# Side-chain changes in a helical minibinder against a DUF4143 domain-containing protein

The starting design was a 75-residue minibinder that lay with its second and third helices against the target, a DUF4143 domain-containing protein.

Target sequence: MTYNKLKNVHGLKSVHTAKNYMDYLSEAYIVQIVEKYSQKPKEIVNSPKKVYIVDSGLINSFSLSATENKGRLIENLFFIELLRKKSLDRDMEIYYWKDYQDREIDFVVRKGKKVEKLIQVTYATGKDEIEKREKKSLLKGSELLGCKSLTVITWDYEDEENTENRKIVYIPLWKWLLEK

Starting design: NEEVEEIIELLEELAERILKRAKETGDPKETVKEAMSLFSRIIKRAEENEDSEEVVQTALILFTDLVRAVRELEQ

Predicted complex (target, then binder):
Amino acid sequence: MTYNKLKNVHGLKSVHTAKNYMDYLSEAYIVQIVEKYSQKPKEIVNSPKKVYIVDSGLINSFSLSATENKGRLIENLFFIELLRKKSLDRDMEIYYWKDYQDREIDFVVRKGKKVEKLIQVTYATGKDEIEKREKKSLLKGSELLGCKSLTVITWDYEDEENTENRKIVYIPLWKWLLEK
Amino acid sequence: NEEVEEIIELLEELAERILKRAKETGDPKETVKEAMSLFSRIIKRAEENEDSEEVVQTALILFTDLVRAVRELEQ
Repeated sequence: MTYNKLKNVHGLKSVHTAKNYMDYLSEAYIVQIVEKYSQKPKEIVNSPKKVYIVDSGLINSFSLSATENKGRLIENLFFIELLRKKSLDRDMEIYYWKDYQDREIDFVVRKGKKVEKLIQVTYATGKDEIEKREKKSLLKGSELLGCKSLTVITWDYEDEENTENRKIVYIPLWKWLLEK
Repeated sequence: NEEVEEIIELLEELAERILKRAKETGDPKETVKEAMSLFSRIIKRAEENEDSEEVVQTALILFTDLVRAVRELEQ
């Protein structure tokens, strides 16, 4: 969820006001802000931030729309697990990636100076429910960020795929959560 | 609404019973796999019946929290 979307859903007057509210909520440990992965400080500052709820018990309090996307929900549920892993590894950093051609990767996991994992999260119960753009973005990000660990977290689809000299692992959320 | 709240309470009770069974079994991963199948059917039926989106969202959250709780049993 971005600041613009949060502004519109909650009836706030401006993006600036929405940002101030999110900064306050982050300081209170209710939400976590995820920034765009970039080596250029101005690009980080000027790019949209993603906002995640840090506790699954709070997610229902923010459910506002009959059209709420299951994909966004499992993305946030997965993020809560990433946050747990980060609490155990102070070198771990979490970003999203988006290039100027609007290819997007939900999570970039970096440790030190190395991009360790590129992760897409999608509500998919079969191969036909995985959009081609999800895979294309992973492959492009893999090339540009120098990361060969490419994972798609699904609802109920498990597979491995070799394409363009890369391996993409599809793993259900429940199975990934059980791995320590 | 009162009907939705009753459904949610039943889902919560279901998740608690599954967690209790996972604590009692020698194979909690198999218990989670069975719960995955059950929760997937609940979500699918709720969507097909055009039930409240709160039911679908709660089922997703409860199952995910159940899986996390089962993982902690091995600690």

Helix 2 of the binder rested mainly on the target's Trp155 and Trp174. Helix 3 ran along a largely hydrophobic surface that included the target's Leu73, Leu77, Leu177 and Leu178. Salt bridges joined binder Glu47 to target Lys70 and binder Arg71 to target Glu81.

All structures and effects on binding described here came from computational prediction, not from experiment. Each variant was made from, and compared with, the best design so far, termed the incumbent. Every changed position belongs to the binder.

Variant 1. Changing isoleucine 43 to leucine and phenylalanine 63 to leucine was predicted to weaken binding greatly. In helix 3, Phe63 had touched both Trp155 and Trp174 of the target, whereas leucine reached only Trp155. Position 43, in helix 2, made only glancing contact with either side chain. Loss of the broad aromatic ring was the likelier cause, although neither change was tested alone.

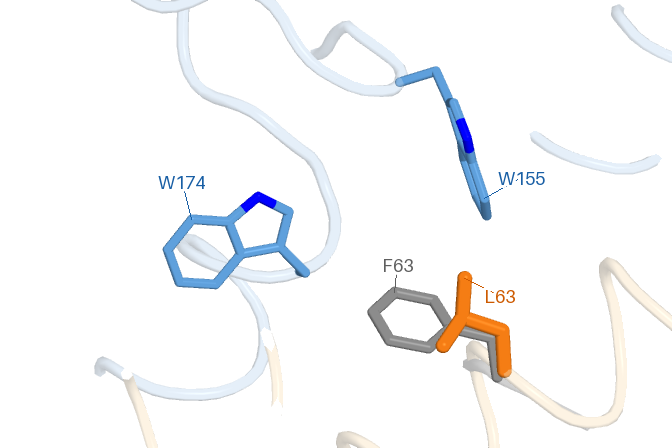
Phenylalanine 63 to leucine beside target Trp155 and Trp174, with the old side chain in gray, the new one in orange and target residues in blue. Each close-up shows one of several predicted models, with close polar atoms joined by dashes; a bond that most other predictions lack is treated as absent in the text.

Variant 2. With leucine 60 changed to methionine, computed binding went up. This helix 3 residue kept its contacts with the target's Lys70, Leu73 and Trp155 and extended to Ile74 and Tyr123. The longer, more flexible side chain probably fitted this largely nonpolar pocket more fully. The variant became the incumbent.

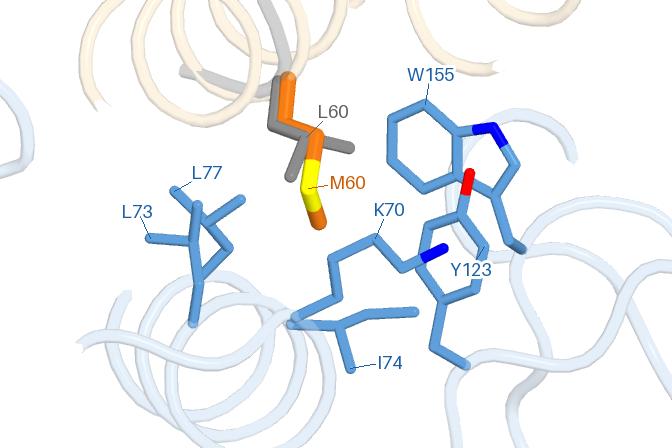
Leucine 60 to methionine among target Lys70, Leu73, Ile74, Tyr123 and Trp155.

Variant 3. Valine 32 to leucine and serine 40 to aspartate, both in helix 2, together ranked worse. Leu32 reached the target's Leu178 as well as Trp174, but Asp40 lost the hydrogen bond that serine had made to target Trp155. Exchanging a bonded hydroxyl for a charge with no partner may have outweighed the added packing.

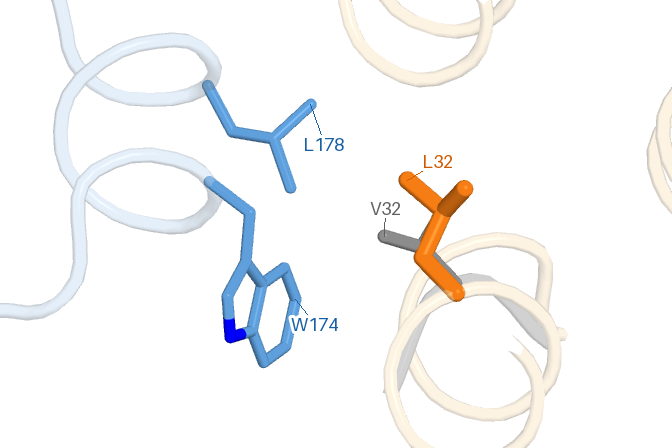
Valine 32 to leucine near target Trp174 and Leu178.

Variant 4. Computed binding fell sharply when glutamine 57 was changed to histidine and valine 67 to tryptophan, both in helix 3. Gln57 had lain against the target's Leu73, and Val67 among its Trp174, Leu177 and Leu178. The variant could not be placed reliably on the target, so its contacts were unknown. Crowding by tryptophan in a space suited to valine was one possible explanation.

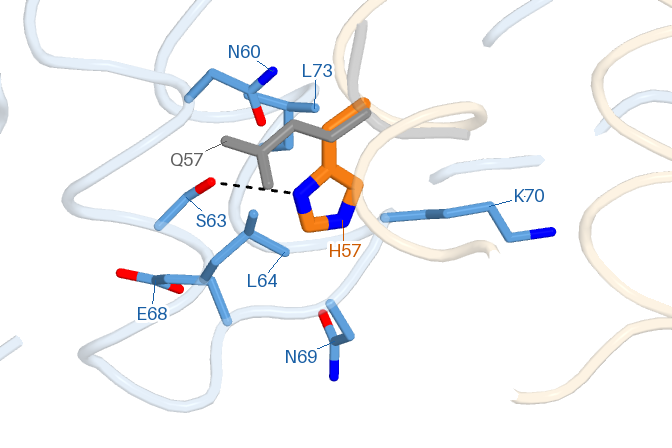
Glutamine 57 to histidine near target Asn60, Asn69, Lys70 and Leu73.

Variant 5. Isoleucine 61 to methionine, in helix 3, was predicted to be very harmful. Isoleucine had touched the target's Ser56, Ile59 and Leu73. Methionine retained only Ile59 and shifted toward target Asn60, and binder Asp65 lost its hydrogen bond to target Ser56. The site appeared to prefer a compact, branched shape, with hydrophobicity alone being insufficient.

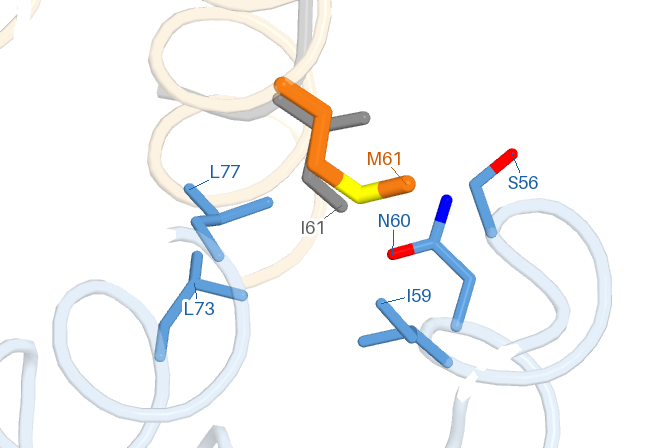
Isoleucine 61 to methionine near target Ser56, Ile59, Asn60 and Leu73.

Variant 6. The combination of methionine 60 to tryptophan and isoleucine 61 to serine ranked far worse. No dependable binding arrangement emerged for the variant. These helix 3 neighbours had both touched the target's Leu73. Tryptophan may have overfilled the methionine pocket, serine may have left nonpolar surface uncovered, or both.

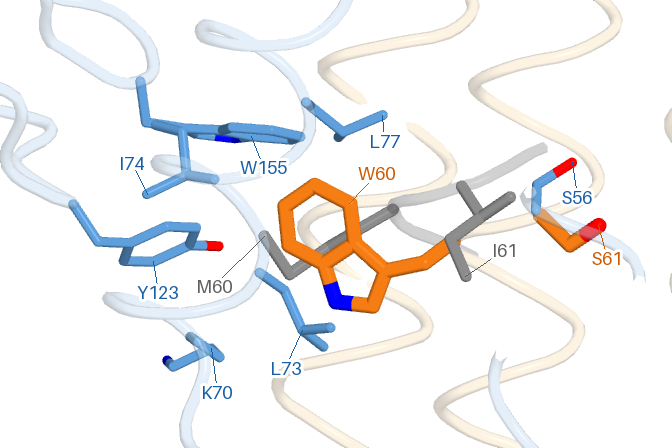
Methionine 60 to tryptophan and isoleucine 61 to serine near target Ser56, Leu73, Tyr123 and Trp155.

Variant 7. Methionine 60 to isoleucine with valine 67 to threonine, both in helix 3, was predicted to be harmless but no improvement. Ile60 kept the methionine's contacts except target Ile74. Thr67, similar in shape to valine, still met the target's Trp174, Leu177 and Leu178. Binder Lys29 and Ile61 gained contact with target Leu178 and Leu77, respectively, perhaps offsetting a small loss. The incumbent was retained.

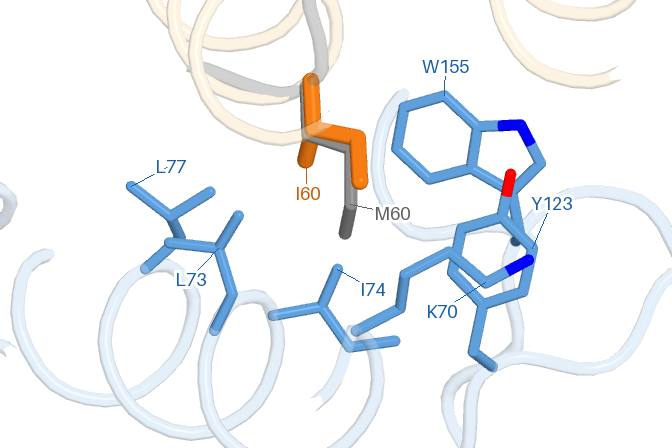
Methionine 60 to isoleucine among target Lys70, Leu73, Ile74, Tyr123 and Trp155.

Variant 8. Changing methionine 36 to histidine and glutamate 74 to glycine was predicted to strengthen binding. In helix 2, His36 preserved packing against the target's Trp155, Asp156 and Trp174 and added hydrogen bonds to Trp174 and the Trp155 backbone. Position 74, at the end of helix 3, had no persistent contact in either form. Binder Arg71 lost its hydrogen bond to the target's Leu177 backbone. The new bonds offered the likeliest explanation for the gain, though His36 was not isolated. Both changes were carried forward.

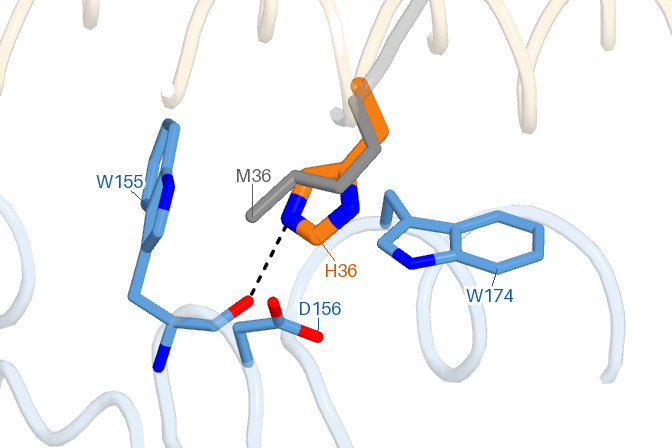
Methionine 36 to histidine beside target Trp155, Asp156 and Trp174.

Variant 9. Computed binding went down with aspartate 65 to threonine and arginine 71 to tryptophan, both in helix 3. Thr65 no longer bonded to the target's Ser56. Trp71 gave up the salt bridge to target Glu81, instead touching Leu178 and bonding to the Lys180 backbone. Binder Arg68 took over the salt bridge but released the backbone of target Leu77. The new contacts apparently did not make up for the original polar pairings.

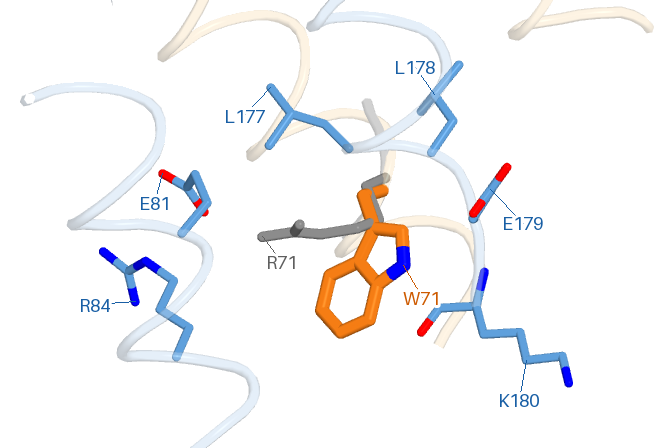
Arginine 71 to tryptophan near target Glu81, Arg84, Leu178 and Lys180.

Variant 10. Glutamate 47 to glycine and arginine 68 to methionine left computed binding about level. Gly47, in helix 2, could not keep the salt bridge to the target's Lys70. Met68, in helix 3, traded contact with target Ile80 and a hydrogen bond to the Leu77 backbone for packing against Leu177. Either these polar contacts contributed little or the new packing compensated. Neither change was kept.

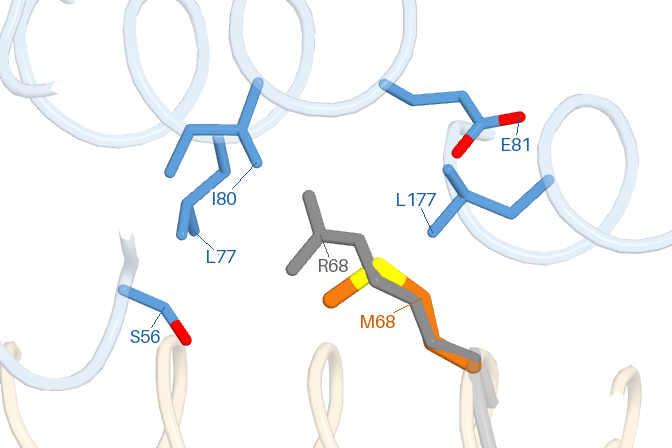
Arginine 68 to methionine near target Leu77, Ile80 and Leu177.

Variant 11. Lysine 29 to serine, isoleucine 61 to histidine and arginine 71 to threonine were together predicted to weaken binding severely. Ser29, in helix 2, lost the salt bridge to the target's Glu179 and only grazed Trp174. In helix 3, His61 moved from target Ile59 and Leu73 to Ser56 and Leu77, while Thr71 left target Glu81 to binder Arg68. The bond between binder Asp65 and target Ser56 also disappeared, as in variant 5. No single change could be blamed.

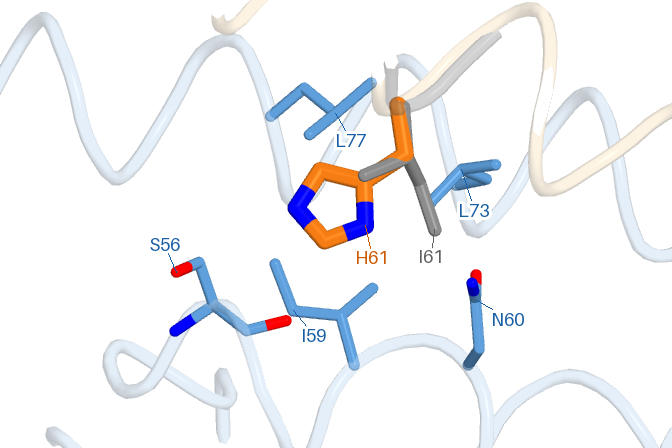
Isoleucine 61 to histidine near target Ser56, Ile59, Leu73 and Leu77.

Variant 12. Histidine 36 to asparagine, glutamate 50 to proline and glutamine 57 to arginine were jointly predicted to be helpful. Asn36 kept the hydrogen bond to the target's Trp174 and contact with Asp156, but withdrew from Trp155. In helix 3, the longer Arg57 stayed against target Leu73, reached Thr67 and formed a hydrogen bond to Asn60. Pro50 lay in a loop without lasting target contact and may have stiffened it. Binder Arg71 regained its bond to the target's Leu177 backbone, while binder Ile61 slipped off Leu73. The contributions could not be separated, and all three changes entered the incumbent.

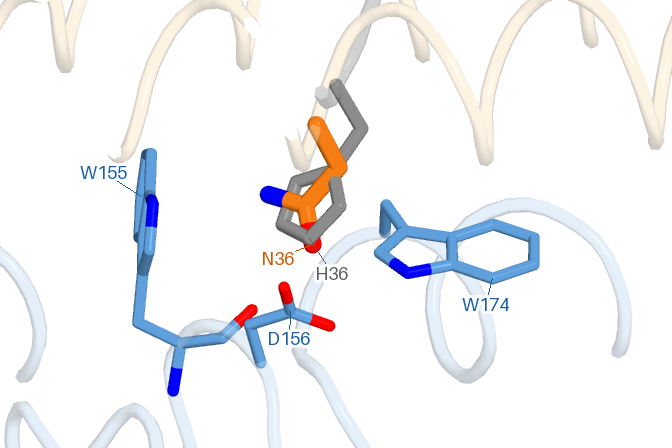
Histidine 36 to asparagine beside target Trp155, Asp156 and Trp174.

Variant 13. Changing phenylalanine 63 to lysine, aspartate 65 to serine and arginine 68 to isoleucine, all in helix 3, lowered computed binding greatly. Lys63 still touched the target's Trp155 and Trp174, but put a charge where an aromatic ring had been. Ser65 lost the bond to target Ser56, and Ile68 exchanged the target's Leu77 backbone for Leu177. Binder Lys29 also parted from target Trp174 and Glu179. The result agreed with variant 1 in suggesting, without proving, a need for Phe63.

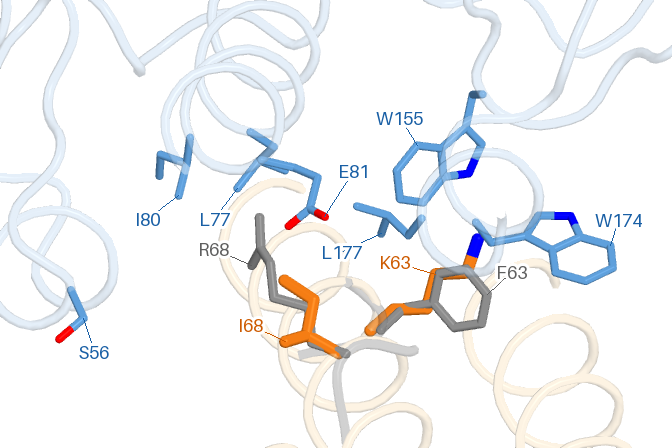
Phenylalanine 63 to lysine and arginine 68 to isoleucine near target Leu77, Trp155, Trp174 and Leu177.

Variant 14. Valine 56 to glutamine, threonine 64 to tryptophan and arginine 71 to valine, all in helix 3, ranked much worse. Gln56 replaced packing against the target's Lys70 with a hydrogen bond. Trp64 spread from target Leu77 to Ser56, Ile80 and Glu81, and Val71 ceded the Glu81 salt bridge to binder Arg68. Further along the helix, binder Arg57 lost target Asn60 and Thr67. The bulky tryptophan may have displaced the helix despite its wider contacts.

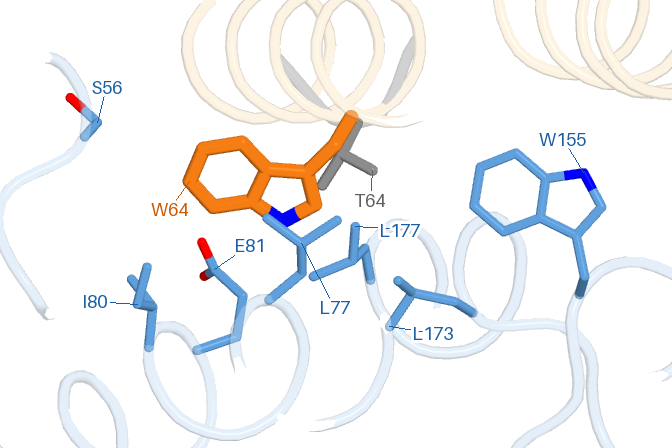
Threonine 64 to tryptophan near target Ser56, Leu77, Ile80 and Glu81.

Variant 15. Isoleucine 61 to arginine was predicted to weaken binding. Arginine touched the target's Ser56 in place of the hydrophobic Ile59, and binder Arg57, one turn away on helix 3, again lost target Asn60 and Thr67. As with methionine, a longer side chain seemed to disturb its neighbours, although the contacts did not explain why the penalty was smaller here.

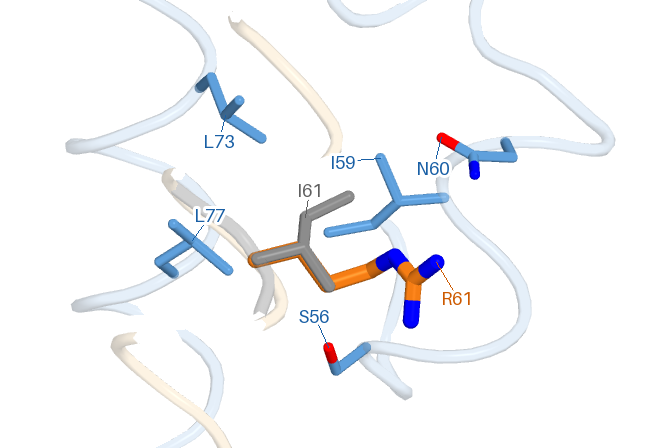
Isoleucine 61 to arginine near target Ser56, Ile59 and Asn60.

Variant 16. Arginine 68 to leucine, in helix 3, ranked about the same as the incumbent. Leucine rested against the target's Leu177 instead of bonding to the Leu77 backbone, and binder Arg57 and Arg71 lost contact with target Thr67 and Arg84, respectively. As variant 10 had suggested, the position seemed to accept either polar or nonpolar contact. The change was not kept.

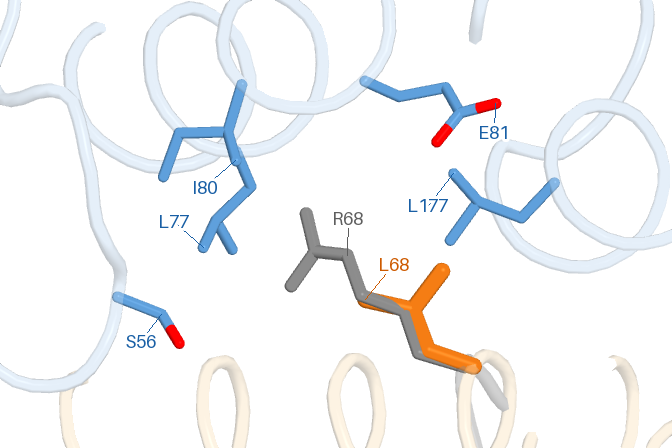
Arginine 68 to leucine near target Leu77 and Leu177.

The best design overall was variant 12, which carried Asn36, Pro50, Arg57, Met60 and Gly74. It ranked far better than the starting design, and its interface was predicted with confidence.

Final design: NEEVEEIIELLEELAERILKRAKETGDPKETVKEANSLFSRIIKRAEENPDSEEVVRTAMILFTDLVRAVRELGQ

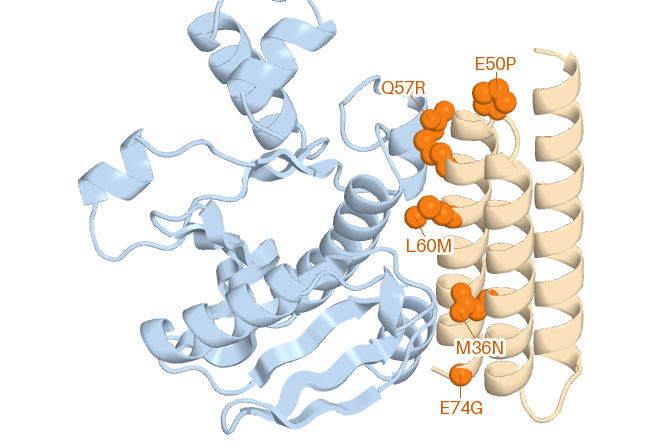
The final complex, with the target in pale blue, the binder in pale orange and side chains that differ from the start as orange spheres.

For this target, the predictions favored a closely fitted hydrophobic core on binder helix 3. The clearest evidence supported methionine over leucine at position 60, reaching target Ile74 and Tyr123, and a compact isoleucine at 61 against target Ile59. Combined changes also pointed to phenylalanine at 63, against the target's two tryptophans, and to small side chains at 64 and 67.

Around this core, the predictions favored polar side chains with partners: asparagine or histidine at 36 for target Trp174, serine at 40 for Trp155, arginine at 57 for Asn60, aspartate at 65 for Ser56 and arginine at 71 for Glu81. These preferences all came from combined changes and were less certain. Position 68 was tolerant, as position 47 appeared to be. Variants ranked worse whenever they replaced Ile61, Phe63, Asp65 or Arg71, or placed tryptophan at 60, 64 or 67, making these the changes to avoid.